# An antibody Fv against a YmaF family protein

## The starting design

The design is an antibody Fv directed at a YmaF family protein from Eubacteriales, or possibly one domain of it.

Target sequence: MYARNKQPDHDQRPHVHEYRNETSVDDRHRHRMEGITGPVVQVGNSHIHYLCGSTSFDDGHRHFYTDYTGPARYSRDDSHFHEYNGYVAHAGDPLHVHKYHDKTGPAIYSHFY

Starting design: VH: EVQLQQSGPVLVKPGASVKISCKASGYIITSYGMHWVRQSNGKSLEWIGRIFASYGYISYKHNFKDKASLTVDKSSSTAYMELHSLTSEDSAVYYCARDPFDYWGQGTTLTVSS VL: QAVVTQESALTTSPGETVTLTCRSSTGAVTEFNFANWVQEKPDHLFTGLIAGTSFRLPGVPARFSGSLIGDKAALTITGAQTEDEAIYFCALLQGSGSVFGGGTKLTVL

A model of the two together, with the target as the first chain:
Amino acid sequence: MYARNKQPDHDQRPHVHEYRNETSVDDRHRHRMEGITGPVVQVGNSHIHYLCGSTSFDDGHRHFYTDYTGPARYSRDDSHFHEYNGYVAHAGDPLHVHKYHDKTGPAIYSHFY
Amino acid sequence: EVQLQQSGPVLVKPGASVKISCKASGYIITSYGMHWVRQSNGKSLEWIGRIFASYGYISYKHNFKDKASLTVDKSSSTAYMELHSLTSEDSAVYYCARDPFDYWGQGTTLTVSS
Amino acid sequence: QAVVTQESALTTSPGETVTLTCRSSTGAVTEFNFANWVQEKPDHLFTGLIAGTSFRLPGVPARFSGSLIGDKAALTITGAQTEDEAIYFCALLQGSGSVFGGGTKLTVL
């Protein structure tokens, strides 16, 4: 059930999010994804963030990934997070992919942003 | 295997519009951003814009905001760039490139002659 | 608009280590510029090398590495080979878009 209030995007301060997840199990293993998103990208009445990185080294390889989060999802205390989902790039032997689907952590408002 | 196949060379007169296609294979086109870049003779690469179709957002370099229109047709796995109001200064080779610039199309030569 | 500046040309020899740099007119290059490095070979053959400052893309030889050095993004080729003779472009994420540098022509003698 979505939040009852549909508000214009109200967090216009510069920020990023941390993310951390485990991919699906494929080819009998999984990888960890973790990092910090890019800065705010405004889209309509919301914003999204760029994801780019490399997975943990597991089963003798890593997978590169690049993606964008979905729009901001606000909680009752006005904090927000973003959902993200997709596939890591092909890698490994045999060549394969993993799926991911998770939520970012809360906004990080650094002096640098 | 990832491949980006672009439409063939185009010769047009000033004032015309052109639509360049970029057919993606070997991956799901909506799972990655698609950049458009041009290279004029003897010049560096110039970023035109990016489209990420999953969330329907498009970013353009300021000087291309009224020059270029980016779209993606998921059913044909094809990205498009339409260029408007062409002048001889728009003559260049135009590329599609998958974010993060890992795979590039072969280029589409556009010649705008008076 | 930001200007991204690269060395116009560099010369190296097989087996030597060479470092190419990528500077922004707006300030220090950071991890949030997600620097990309792209190689152009004849005949307009473009290939991605590095993404997100330091992540080597699949199939790219281990001699290529990306980093931040001081206020710049850097591409280091450790043990250059004759086949590395090419033009190298960097691109930086700035705002909602990317900005390419002018490209560095690397000659390997």
């Amino acid at each position: 059930m979505y939040a009852r209030n549909k508000q214009p995007d109200h967090d216009q301060r510069p920020h990023v999010h941390e993310y951390r997840n485990e991919t699906s199990v494929d080819d009998r293993h999984r990888h960890r994804m973790e990092g910090i998103t890019g800065p705010v990208v405004q889209v309509g009445n919301s914003h999204i963030h760029y994801l780019c990185g490399s997975t943990s080294f597991d089963d003798g390889h890593r997978h590169f990934y690049t993606d964008y989060t979905g729009p901001a999802r606000y909680s009752r205390d006005d904090s927000h997070f973003h959902e993200y989902n997709g596939y890591v790039a092909h890698a490994g032997d045999p060549l394969h992919v993993h799926k991911y689907h998770d939520k970012t952590g809360p906004a990080i408002y650094s002096h640098f942003y | 295997e990832v491949q980006l196949q672009q439409s063939g060379p185009v010769l047009v007169k000033p004032g015309a519009s052109v639509k360049i296609s970029c057919k993606a294979s070997g991956y799901i086109i909506t799972s990655y951003g698609m950049h458009w870049v041009r290279q004029s003779n003897g010049k560096s690469l110039e970023w035109i814009g990016r489209i990420f179709a999953s969330y329907g957002y498009i970013s353009y370099k300021h000087n291309f905001k009224d020059k270029a229109s980016l779209t993606v047709d998921k059913s044909s796995s094809t990205a498009y760039m339409e260029l408007h109001s062409l002048t001889s200064e728009d003559s260049a080779v135009y590329y599609c490139a998958r974010d993060p610039f890992d795979y590039w199309g072969q280029g589409t030569t556009l010649t705008v002659s008076s | 608009q930001a200007v991204v500046t690269q060395e116009s040309a560099l010369t190296t020899s097989p087996g030597e280590t060479v470092t190419l740099t990528c500077r922004s007119s707006t300030g220090a290059v950071t991890e949030f510029n997600f620097a990309n490095w792209v190689q152009e070979k004849p005949d307009h053959l473009f290939t991605g090398l590095i993404a997100g400052t330091s992540f080597r893309l699949p199939g790219v030889p281990a001699r290529f590495s990306g980093s931040l050095i001081g206020d710049k993004a850097a591409l280091t080729i450790t043990g250059a080979q004759t086949e590395d003779e090419a033009i190298y472009f960097c691109a930086l994420l700035q705002g909602s878009g990317s900005v390419f540098g002018g490209g560095t022509k690397l000659t390997v003698l």

All structures and binding outcomes here come from computational prediction, not laboratory measurement. H: and L: mark the binder's heavy and light chains, each numbered sequentially; unprefixed residues belong to the target.

The Fv sits mainly on the target's strands. CDR-H2 covers V43, I48 and Y68 through G70. In CDR-H3, H:D99 hydrogen-bonds to Y50 and T66, while H:P100 joins CDR-L2 against F64. CDR-L1 reaches V16, I36, G38, Y50 and C52.

Each mutant is built on and compared with the incumbent, the best design so far.

## The light-chain loops and the Y50–Y68 surface

L:F32D/L:F34H is judged a far worse binder than the starting design in the prediction. L:F32 originally rests on V16 and I36, and L:F34 on G38, Y50 and C52. The mutant has no reliable pose, so its contacts cannot be read. Charged and polar groups plausibly suit this largely nonpolar patch poorly, though neither replacement can be singled out.

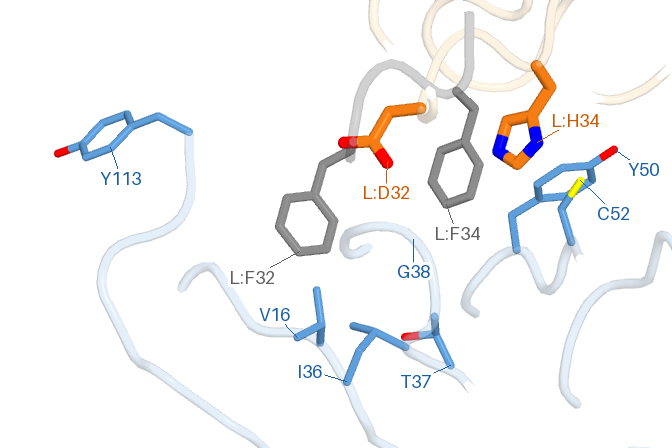
L:F32D/L:F34H near V16, I36, Y50 and C52, with old side chains gray, new ones orange and target residues blue. Dashes in these pictures mark polar contacts in a single prediction; the text goes by what most predictions agree on, which may be fewer bonds.

H:F52V/H:D99M performs on par with the incumbent in the model and is not kept. Valine still contacts Y68. Methionine gives up the aspartate's hydrogen bonds but lies against Y50, T66, D67 and Y68. Packing may compensate for the lost bonds, or the two replacements may offset each other.

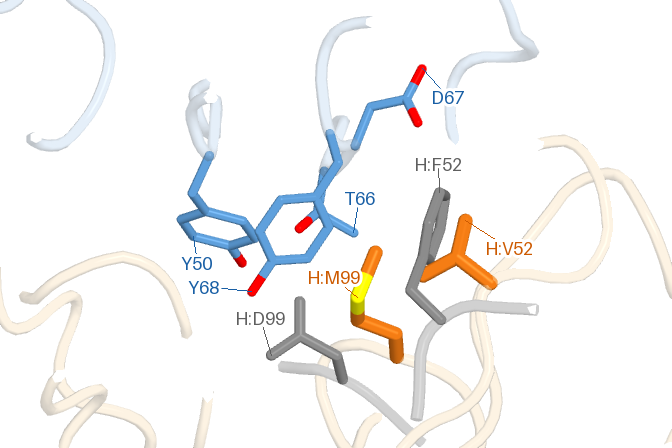
H:F52V/H:D99M with Y50, T66, D67 and Y68.

Following L:F55N/L:S98W, the complex is predicted to be more stable, and this mutant becomes the incumbent. Asparagine retains the phenylalanine's contacts with G53 and F64 and hydrogen-bonds to S54. Tryptophan reaches Y50, where serine had no lasting contact. A polar partner for a hydroxyl and a ring against a tyrosine could both help, so the credit is shared.

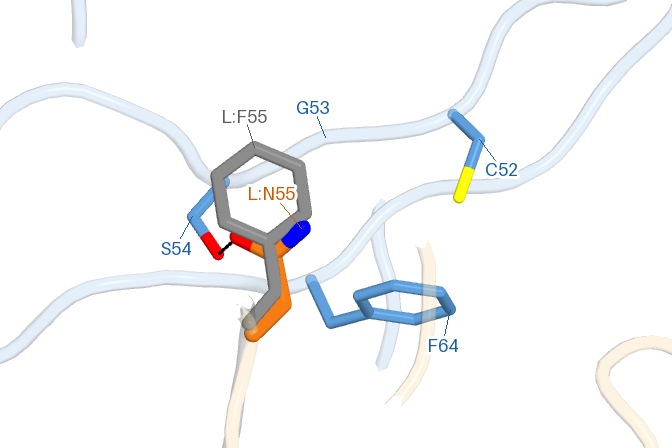
L:F55N with G53, S54 and F64.

## CDR-H2 and CDR-L1

H:S54R/H:Y57S improves predicted engagement and is carried forward. Arginine spans a gap that serine left open, forming a salt bridge with D67 and hydrogen bonds to N85, including its backbone. H:S57 keeps only V43, giving up the tyrosine's contacts with I48, Y68 and the T69 backbone, while H:Y55 regains T69 and G70, lost with the previous mutant. The gain could come from the arginine's reach, reduced crowding, or both.

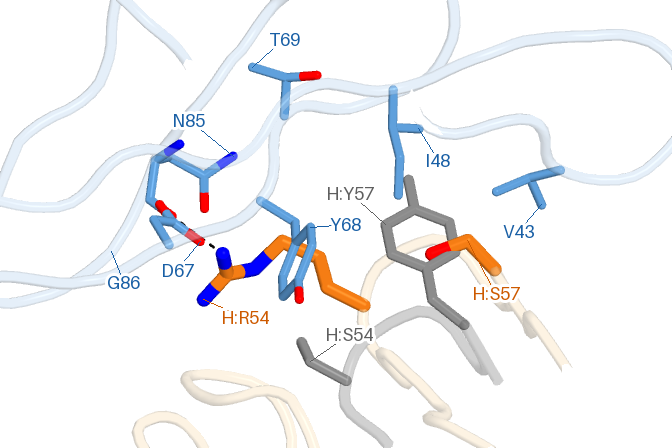
H:S54R/H:Y57S with V43, I48, D67, Y68 and N85.

With H:F52I/L:F34N, predicted binding goes down, and the incumbent stays. Isoleucine contacts Y68 as phenylalanine did. Asparagine holds on to Y50 but loses T37, G38 and C52. That shrinking footprint is a likely cause, although the pair does not isolate it.

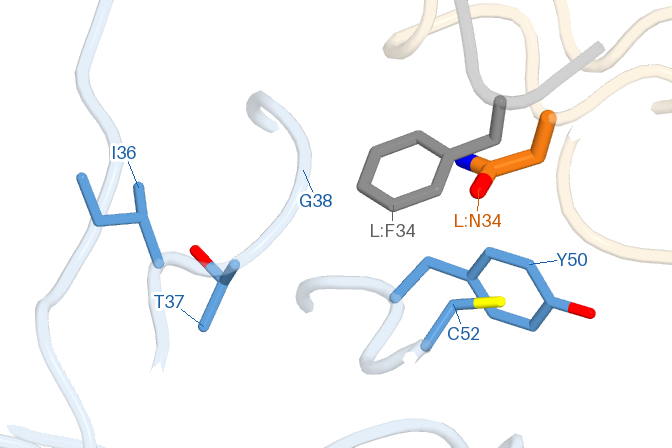
L:F34N with T37, G38, Y50 and C52.

H:F52V alone is judged better in the model and joins the incumbent. Valine still meets Y68, and the salt bridge from H:R54 to D67 disappears, so the contacts do not explain the gain. A compact side chain may fit this loop better. The earlier tie could mean that H:D99M masked a benefit, but the background also differed.

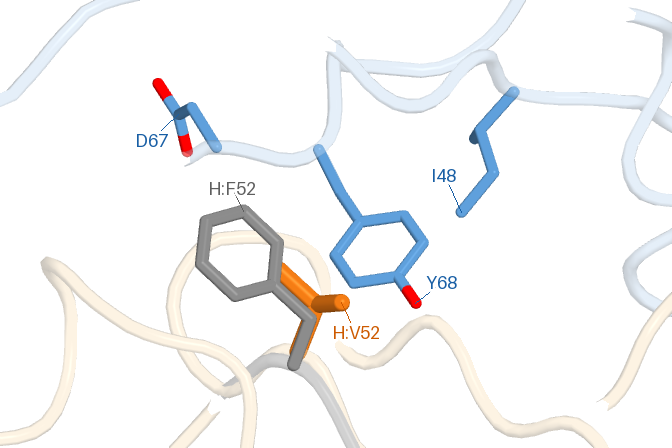
H:F52V with I48, D67 and Y68.

## The V41–V43 strand and CDR-H3

H:S59N/L:S96P is predicted to perform about as well as the incumbent and is not adopted. Asparagine preserves the hydrogen bond from H:S59 to the Q42 backbone. Proline, which cannot donate a hydrogen bond, loses the one L:S96 made to that backbone and only grazes V41. This edge seems tolerant.

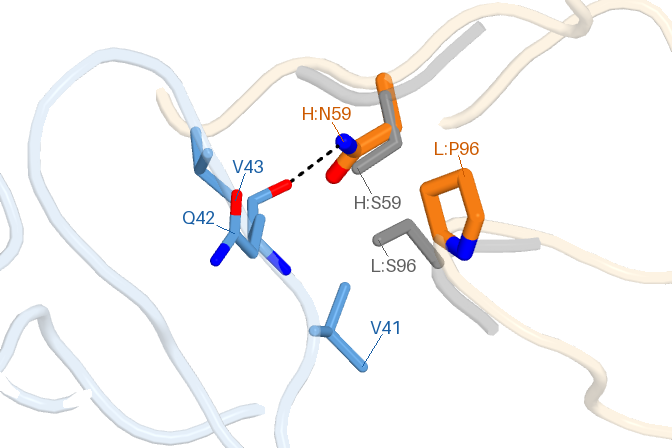
H:S59N/L:S96P with V41, Q42 and V43.

Following H:P100I, the modelled complex is far less stable, and proline stays. Isoleucine keeps F64 and T66 and adds Y50, so it is not short of contacts. Proline's compact ring and restricted backbone probably shape CDR-H3 for this surface. Peripheral contacts with Y87, P71 and Q42 vanish, consistent with a shifted fit.

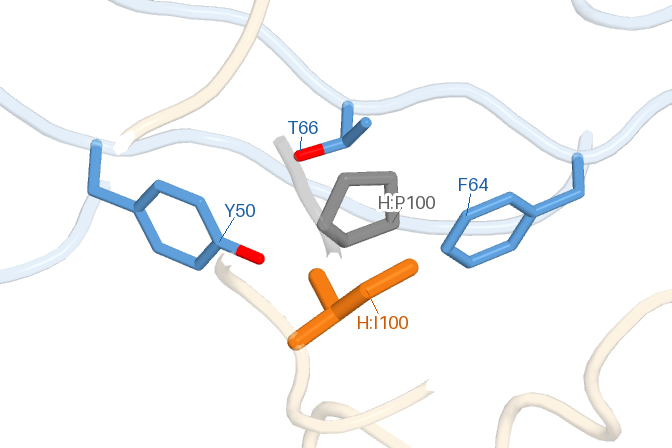
H:P100I with Y50, F64 and T66.

## Around Y68

H:R50Y sharply reduces predicted engagement and is discarded. Arginine lies against Y68; tyrosine does too, and adds V41 and I48. The extra packing does not account for the loss. A flexible, positively charged side chain may suit the Y68 ring better, or may support the binder's own loops.

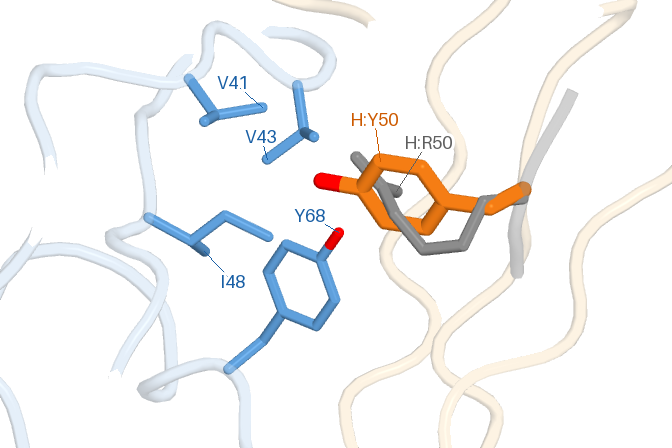
H:R50Y with V41, V43, I48 and Y68.

With H:Y55L/H:S57L, predicted binding falls steeply, so neither is kept. H:Y55 covers T69, G70 and P71 and hydrogen-bonds to N85, whereas leucine contacts only Y68. H:L57 adds I48 to the serine's V43. Losing the tyrosine's ring and hydroxyl is a plausible cause, but renewed bulk at H:57 may contribute.

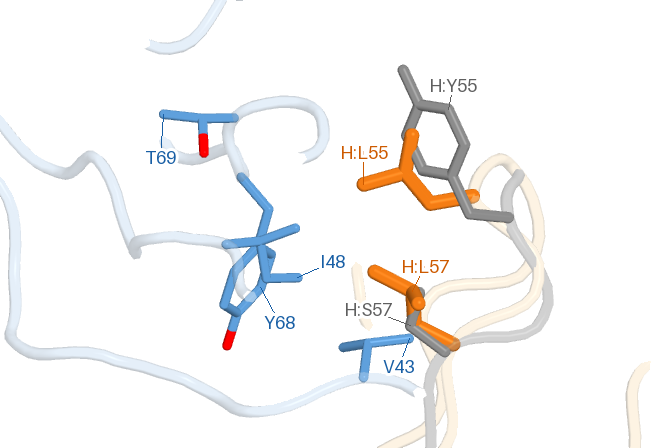
H:Y55L/H:S57L with V43, I48, Y68 and T69, the old binder overlaid on the new pose.

## The G38–C52 patch

H:I28T/L:F34Y is judged equivalent to the incumbent in the model and is set aside. Threonine loses the isoleucine's contact with Y87. Tyrosine preserves the ring's contacts with G38, Y50 and C52 and adds a hydrogen bond to the G38 backbone, with no net gain for the pair.

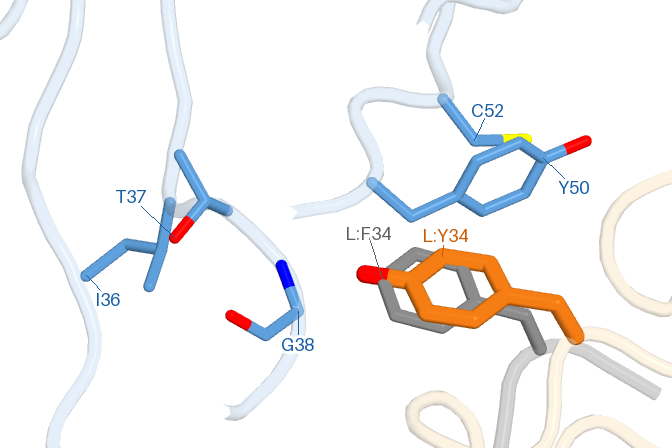
L:F34Y with G38, Y50 and C52.

L:F34N alone is predicted to perform worse than the incumbent and is dropped. Asparagine again retains Y50 while losing G38 and C52. This replacement could therefore explain the earlier H:F52I/L:F34N result by itself. Taken with the histidine and tyrosine mutants, it suggests that the patch prefers a broad, largely nonpolar ring.

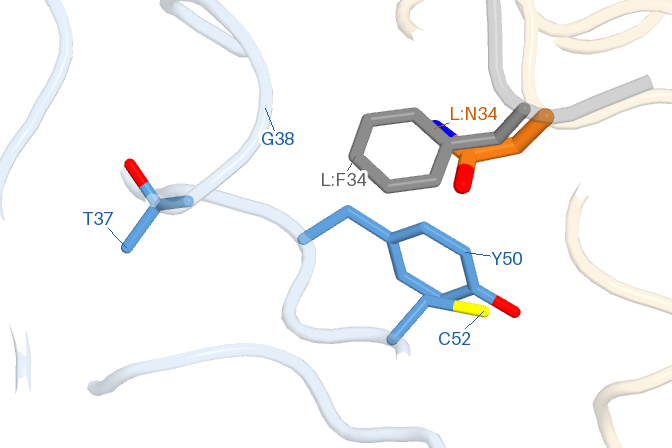
L:F34N with T37, G38, Y50 and C52.

## The heavy-chain loops and CDR-L1

Following H:I58T, the computed complex is about equally stable, and the incumbent stands. Isoleucine only brushes V43, and threonine brushes Q42 and V43. With so little contact, a change in polarity probably matters little.

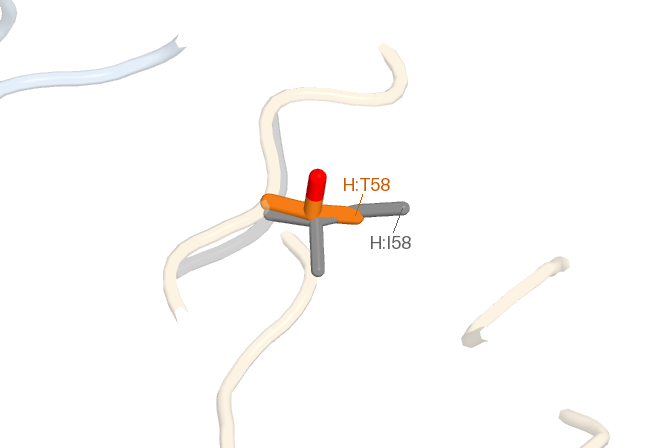
H:I58T, with no target residue near enough to draw.

H:V52Y/H:P100F greatly reduces predicted engagement and is not retained. It puts large rings where valine met Y68 and proline met F64 and T66, and no dependable pose emerges. Both positions have fared better with compact residues, so crowding or a distorted CDR-H3 is plausible. Their separate effects are unknown.

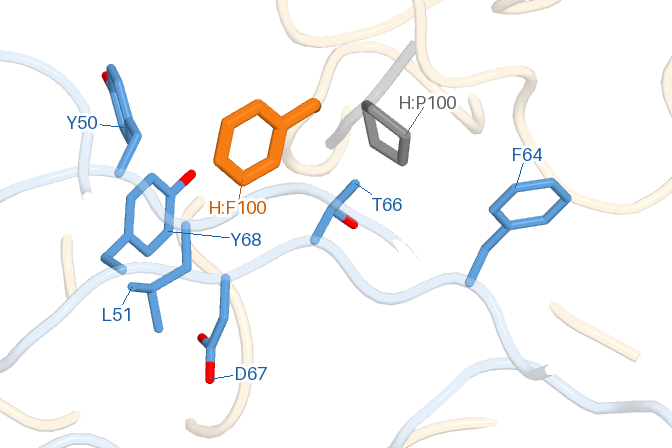
H:P100F with Y50, F64, T66 and Y68.

With L:V29I, predicted binding stays about level, and valine remains. Neither side chain makes steady contact with the target, so the extra methylene presumably has nothing to contribute there.

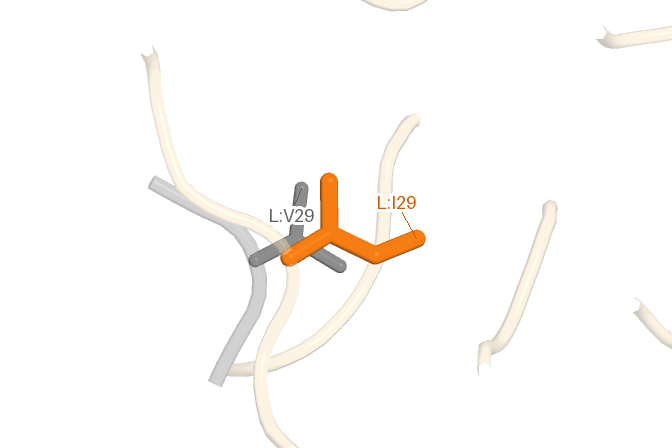
L:V29I, with no target residue near enough to draw.

## CDR-H1 and the Y87 rim

H:Y32W/H:S59T is judged comparable to the incumbent in the prediction and is not taken up. Tryptophan keeps the tyrosine's contact with T66 and extends to A89. Threonine preserves the hydrogen bond to the Q42 backbone. The rim apparently has room for a larger ring without rewarding it.

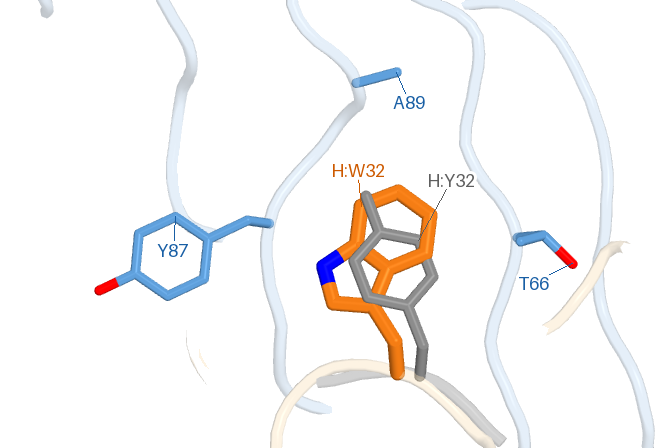
H:Y32W with T66, Y87 and A89.

H:S31G/H:Y32F also performs on par in the model, leaving the incumbent in place. Glycine, like serine, only skims D67, G86 and Y87. Phenylalanine loses the tyrosine's contact with T66 and just grazes Y87. These CDR-H1 side chains appear to carry little of the interface.

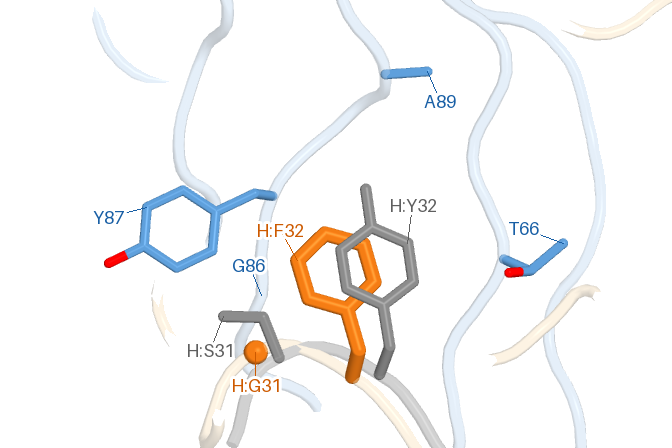
H:S31G/H:Y32F with T66, G86, Y87 and A89.

Following H:I28T alone, predicted stability is about unchanged, and isoleucine stays. Its packing against Y87 dwindles to a glancing touch with threonine, so that contact seems dispensable. This also suggests that L:F34Y was roughly neutral in the earlier pair.

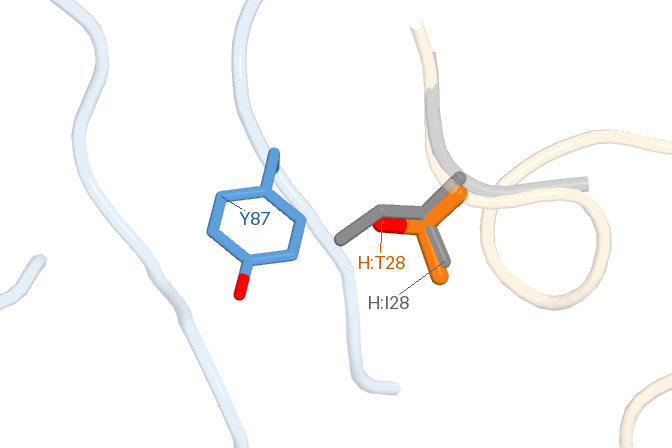
H:I28T with Y87.

## The best design

The best design carries H:F52V/H:S54R/H:Y57S/L:F55N/L:S98W. It is predicted to bind far better than the start, with a confidently modelled interface.

Its sequence: VH: EVQLQQSGPVLVKPGASVKISCKASGYIITSYGMHWVRQSNGKSLEWIGRIVARYGSISYKHNFKDKASLTVDKSSSTAYMELHSLTSEDSAVYYCARDPFDYWGQGTTLTVSS VL: QAVVTQESALTTSPGETVTLTCRSSTGAVTEFNFANWVQEKPDHLFTGLIAGTSNRLPGVPARFSGSLIGDKAALTITGAQTEDEAIYFCALLQGSGWVFGGGTKLTVL

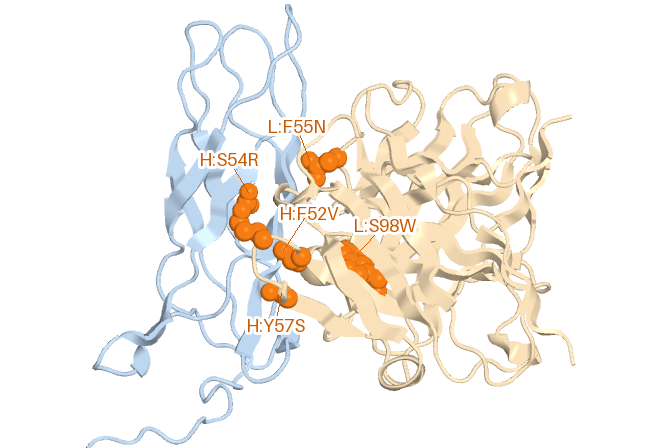
The whole complex, with the target pale blue, the binder pale orange and side chains that differ from the start as orange spheres.

## What the target wants

The predictions favor a binder centered on Y50, F64, T66 and Y68. They favor phenylalanine or tyrosine at L:34 over G38, Y50 and C52, proline at H:100 against F64 and T66, and arginine at H:50 with a compact valine at H:52 beside Y68. H:D99 hydrogen-bonds to Y50 and T66, though its necessity is unsettled.

Other preferences rest on paired replacements. These are tryptophan at L:98 against Y50 and Y68, asparagine at L:55 for S54, arginine at H:54 for N85, and serine at H:57 beside V43. The same caution applies to keeping H:Y55 over T69 through P71 and L:F32 against V16 and I36.

The predictions disfavor small polar residues at L:34, bulkier residues at H:100 and tyrosine at H:50. Conservative changes in CDR-H1 and along V41 through V43 make little difference. Added contacts alone are a poor guide, since both H:P100I and H:R50Y touch more of the target at the replaced position and are predicted to bind far worse.